# Fitting a helical minibinder to a glycosyltransferase domain

A binder at this site had to cover aliphatic and aromatic side chains while accommodating the charged residues and exposed backbone among them. Burying hydrocarbon is generally favorable, but burying a polar group without a partner is costly. The target was a glycosyltransferase subfamily 4-like N-terminal domain-containing protein from the Bacteroidota/Chlorobiota group, and the binder had 70 residues.

Target sequence: MSPLRIALFTGNYNHVEDGVSRTLGRLVGYLTGQGHEVLVLGPTIDDPLDQPGTFLAVPSVALPGRPEYRMSTRFPADAQRAVERFAPHVVHIATPDILGHRALKWAETLDIPIVTTYHTHFASYLDFYHLGWSEGLLWSRLRGFYNRCEEVYAPTPAMRDALIAHGIRSTIRLWPRGIELDRFRPEARSDVWRQGQGFSEEEVIVSFVSRLVKEKGLDVFAETVRSLQAEGHPVRALVVGEGPEQESLRAALPDAVFAGHLSGDDLTTAYASSDVFLFPSETETFGNVTLEAMASGLGVVAADAAGTASLIDDGRTGLLCPPRDRAAFLDATRRLVTDASLRHRLGAEARIAASAYDWSEVLERMVTYYRGVISG

Starting binder: MSYQDLKDIYEQAMEELGNTDNEDILMSRWLELVFENLSDDLRNPEDIHHIREGIEVLLGDLTLREFFES

All structures and outcomes here were computed, with no assay behind them. Each round mutated the best design so far, called the reference, and was compared with it. Mutations always refer to the binder.

## Helices 2 and 3

Round 1, S2F + D24Y + R52E, ranked worse than the starting design. On helix 2, D24 had formed a salt bridge with target R74 and a hydrogen bond with T73, whereas tyrosine only lay against them. On helix 3, R52E gave up a hydrogen bond to target N12. These polar losses probably outweighed the new packing of F2 on target W133.

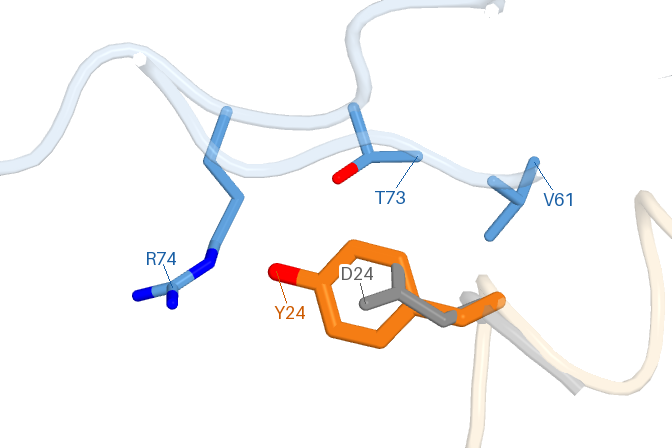
D24Y is shown with target V61, T73 and R74, with the old side chain gray, the new one orange and target residues blue. In every panel, a dashed line is a polar contact in that particular model; the text follows the consensus of the predictions, so the two can differ.

In round 2, F35I + H49I + G60P underperformed in silico. Position 35 stayed marginal to the interface, I49 rested on target Y69 as histidine had, and P60 met target H101 and R141. Binder L31, however, lost contact with target M71. Proline may also have strained the loop after helix 3, since it allows far fewer backbone conformations than glycine.

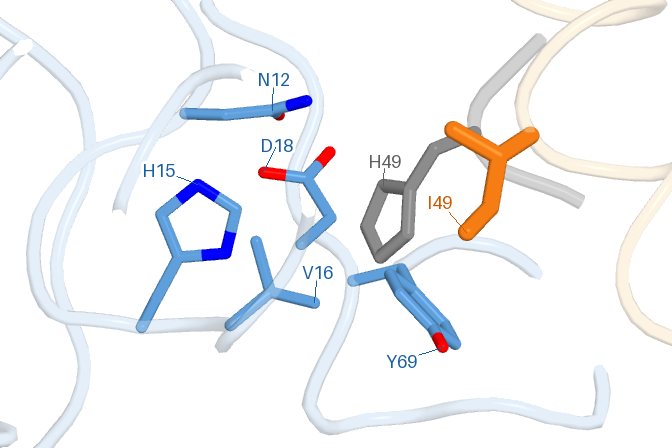
H49I is shown with target N12, H15, V16, D18 and Y69.

Round 3 introduced L31F + V57I and was predicted to boost binding. The F31 ring on helix 2 kept the contact with target M71 and also reached L63. On helix 3, I57 occupied the same hydrophobic pocket as valine, lined by target P96, F122, L138 and L142, with one more carbon. Fuller nonpolar packing was a plausible explanation, although neither mutation was tested alone. Both were carried into the new reference.

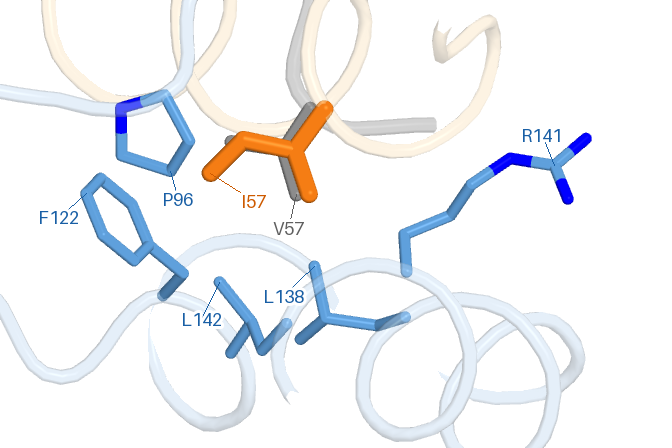
V57I is shown with target P96, F122, L138, R141 and L142.

## Helix 3 and its neighboring loops

With E53L + G54V + L58R, round 4 ranked far worse. L58 had nestled among target L126, S134, L137 and L138. Arginine kept the backbone hydrogen bond to target R141 but lost L126 and S134, and it brought a positive charge to a largely nonpolar patch near another arginine. L53 put hydrocarbon against the acidic target D97, while V54 only grazed the surface. The charge at 58 was a likely liability.

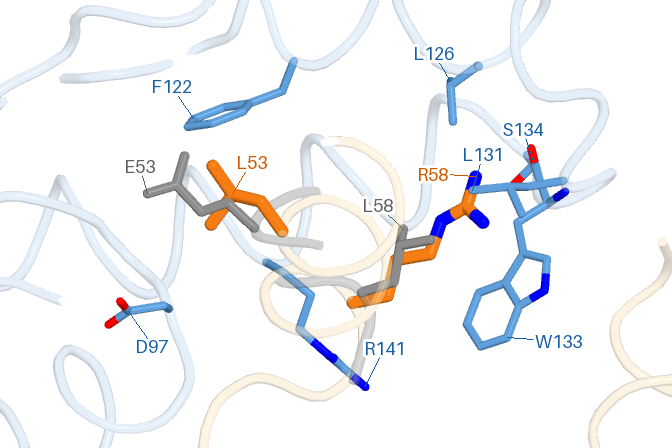
L58R and E53L are shown with target D97, F122, L126, L131, W133, S134 and R141.

The E53N + L58M design of round 5 also underperformed in silico. N53 still lay against target F122, but methionine lost the packing on target L126, L137 and L138. Being hydrophobic was apparently not enough at 58, where leucine's branched shape may have fitted better.

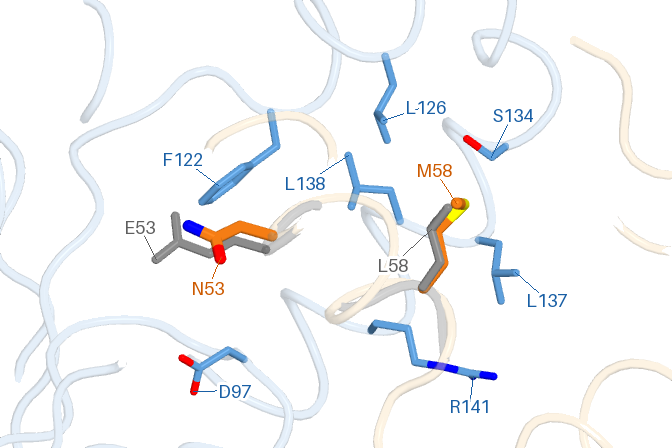
L58M and E53N are shown with target D97, F122, L126, S134, L137, L138 and R141.

Round 6, D41R + F67V, was predicted to diminish binding. R41, in the loop before helix 3, gained contact with target H130. On helix 4, valine seemed too short to reach target L137, which F67 had covered, and binder I48 also lost contact with target R66.

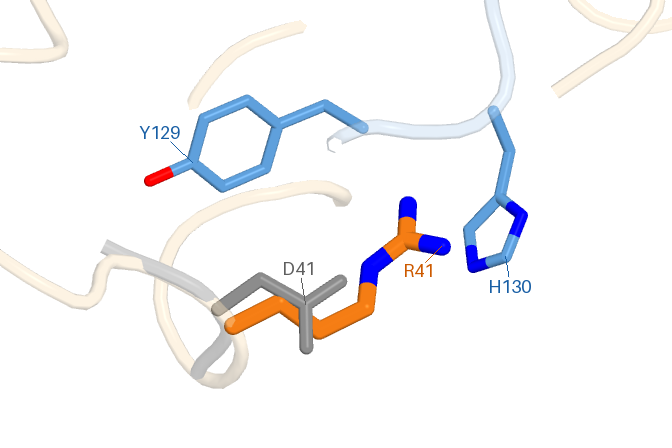
D41R is shown with target Y129 and H130.

In round 7, E53G + I55G + L58Y ranked far worse. The complex could not be modelled reliably, so new contacts were unknown. The glycines removed side chains that had touched target F122 and L131 and probably destabilized helix 3, while tyrosine may have crowded the space leucine had filled.

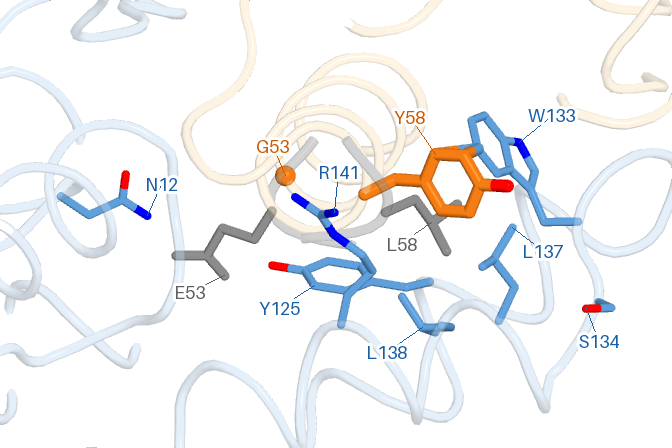
L58Y and E53G are shown with target N12, Y125, W133, S134, L137, L138 and R141.

Round 8 combined H50M + I55W + E56H and underperformed by a wide margin in silico, again without a trustworthy binding geometry. In the reference, H50 lay against target T120 and Y125, I55 against L131, and E56 against D97 and I98. Two bulky rings might have disrupted this closely fitted helix, but no single cause could be identified.

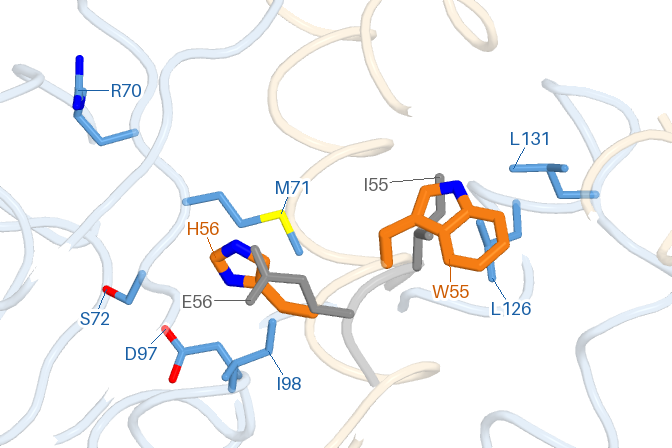
E56H and I55W are shown with target R70, M71, S72, D97, I98, L126 and L131.

For round 9, E46A + I48F + G60W was predicted to diminish binding sharply, and the binder's placement was again uncertain. E46 had made no lasting contact, I48 had rested on target R66 and Y69, and G60 had skimmed H101 and R141. Exchanging a loop glycine for the largest side chain was one possible cause.

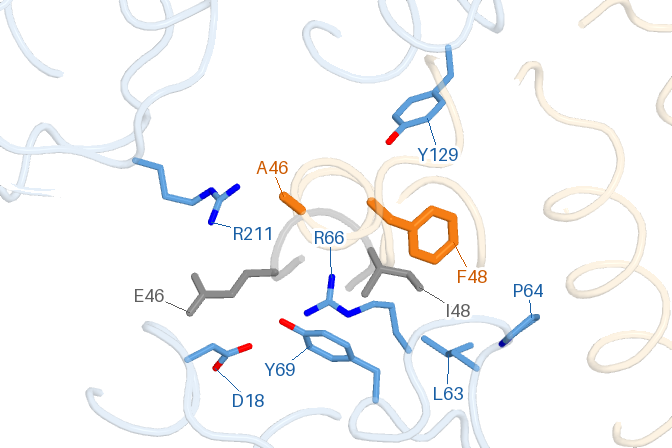
I48F and E46A are shown with target D18, L63, P64, R66, Y69, Y129 and R211.

## The binder's acidic contacts

Round 10, D24N + D47A, ranked worse. Asparagine retained the packing on target V61 and the hydrogen bond to T73 but, being neutral, lost the salt bridge with R74. Alanine lost the contact with target Y125 and the hydrogen bond to Y129, although binder H50 took over the latter. As in round 1, the result suggested that the charge at 24 mattered.

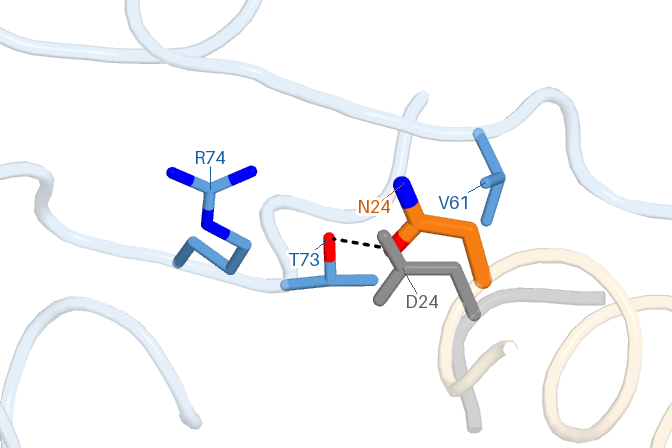
D24N is shown with target V61, T73 and R74.

The round 11 design, D47T + G54I + E56Q, outperformed the reference in silico. E56 had held a negative charge close to target D97. Glutamine removed that presumed repulsion, kept the hydrogen bond to the backbone of target I98 and added packing on M71. Where glycine had hardly reached the surface, I54 packed against target F122, L126 and Y129, which the shorter valine of round 4 had not achieved.

T47 gave up the hydrogen bond to target Y129, and H50 again supplied one, so the loss of D47's bond was unlikely to explain round 10. The credit could not be divided among the three mutations. All entered the reference, although its F31 no longer packed on target L63.

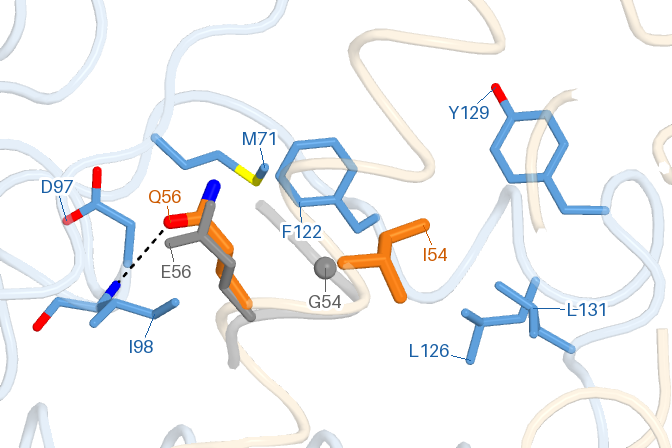
E56Q and G54I are shown with target M71, D97, I98, F122, L126, Y129 and L131.

## The pocket and the rim

In round 12, M1L + I48W + I57Q ranked about level with the reference, which was retained. L1 lost a backbone hydrogen bond with target H130, and polar Q57 lost contact with L138 and L142 in the pocket. W48 added packing on target P64 and a hydrogen bond to its backbone. Gains and losses may have cancelled, and a large ring at 48 was evidently not enough to explain round 9.

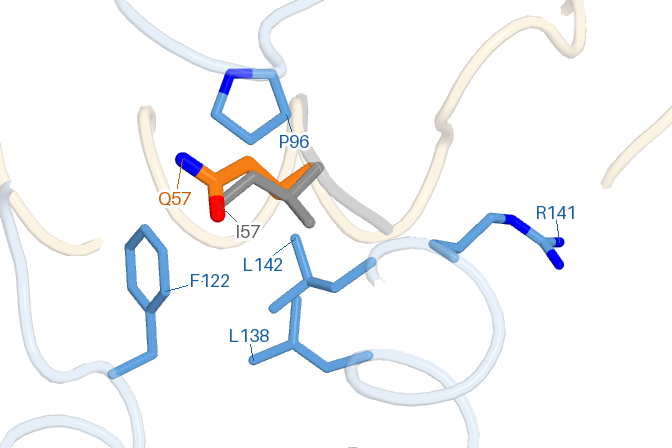
I57Q is shown with target P96, F122, L138, R141 and L142.

Round 13, Y3F + N22D, left predicted binding essentially unchanged and was not adopted. Phenylalanine on helix 1 packed on target W133 as tyrosine had, suggesting that the hydroxyl was dispensable. Loop position 22 made no persistent contact in either form.

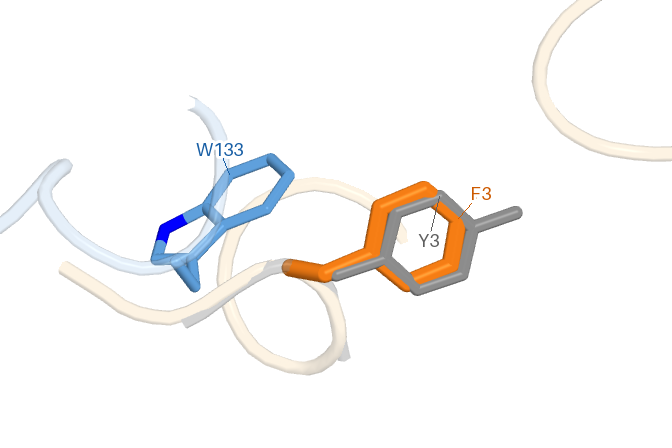
Y3F is shown with target W133.

With S28K + L42E, round 14 underperformed in silico. S28 on helix 2 had hydrogen bonded to the backbone of target A62, whereas lysine merely lay against V61. E42 lost leucine's faint contacts around target Y129. Elsewhere, binder E53 lost its hydrogen bond to target N12, and I54 lost contact with F122. Several small losses may have added up.

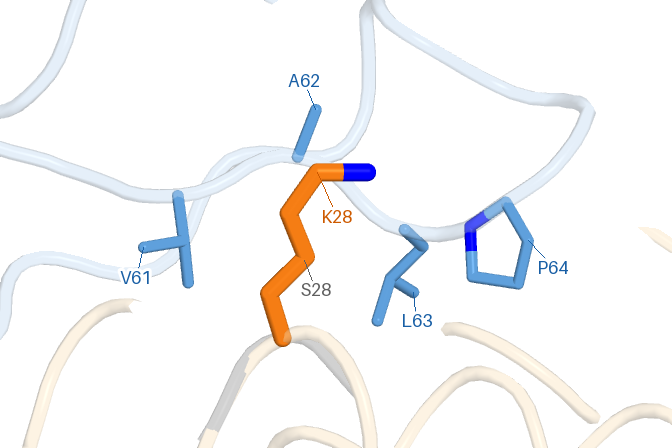
S28K is shown with target V61, A62, L63 and P64.

Round 15 introduced L42N + G60Q + F67W and ranked far worse. Q60 gained a hydrogen bond to target R141, and binder D61 formed a salt bridge with target K105. N42 only brushed target F128, while W67 largely lost the packing on L137. These contacts did not account for so large a drop, which may have reflected strain in the loop or helix 4.

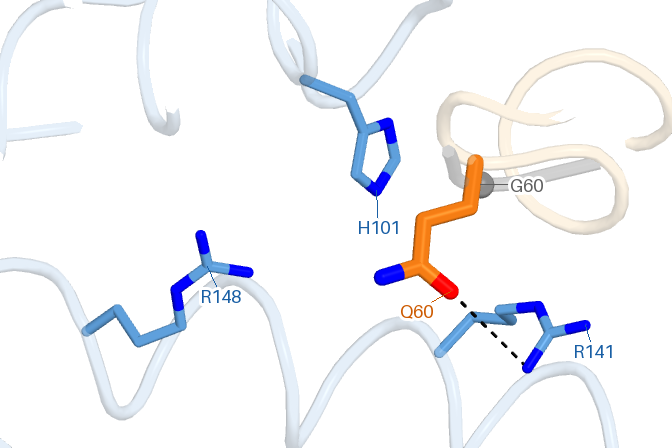
G60Q is shown with target H101, R141 and R148.

In round 16, Y3F + W30F ranked about the same as the reference and was not kept. F3 again packed on target W133, and neither ring at position 30 on helix 2 engaged the target consistently.

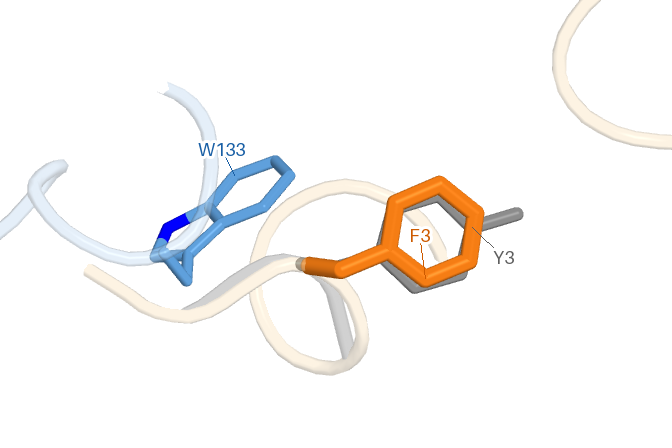
Y3F is shown with target W133.

## The interface as a whole

The best design was that of round 11, carrying L31F + D47T + G54I + E56Q + V57I. It ranked far better than the start, and its interface was predicted with confidence.

Final binder: MSYQDLKDIYEQAMEELGNTDNEDILMSRWFELVFENLSDDLRNPETIHHIREIIQILLGDLTLREFFES

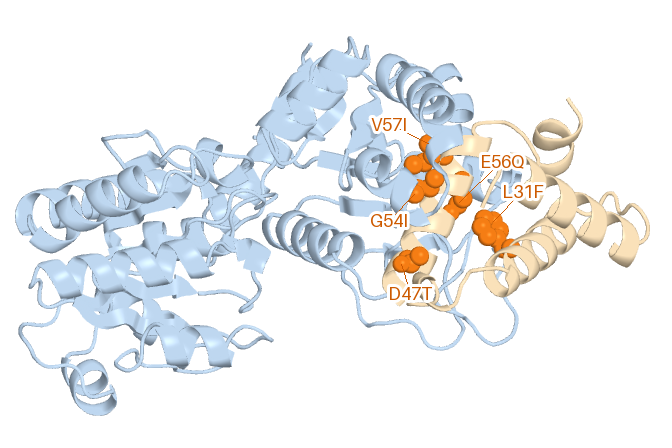
The whole final complex is shown with the target pale blue, the binder pale orange and side chains that differ from the start as orange spheres.

Because mutations came in groups, the preferences of individual positions remained inferences. The predictions favored a branched, nonpolar face on helix 3, with I54 against target F122, L126 and Y129, I57 in the pocket beside P96, and L58 against L137 and L138. They also favored aromatic rings at 31 for target M71, at 67 for L137 and at 3 for W133, where tyrosine and phenylalanine served alike.

The preferred polar contacts were D24 with target R74, S28 with the A62 backbone, H50 with Y129, R52 with N12, and a neutral Q56 beside D97. The predictions argued against removing the charge at 24, placing an acid at 56, putting glycines in helix 3, or replacing L58, G60 or F67, although every change at 58 had come with one at 53.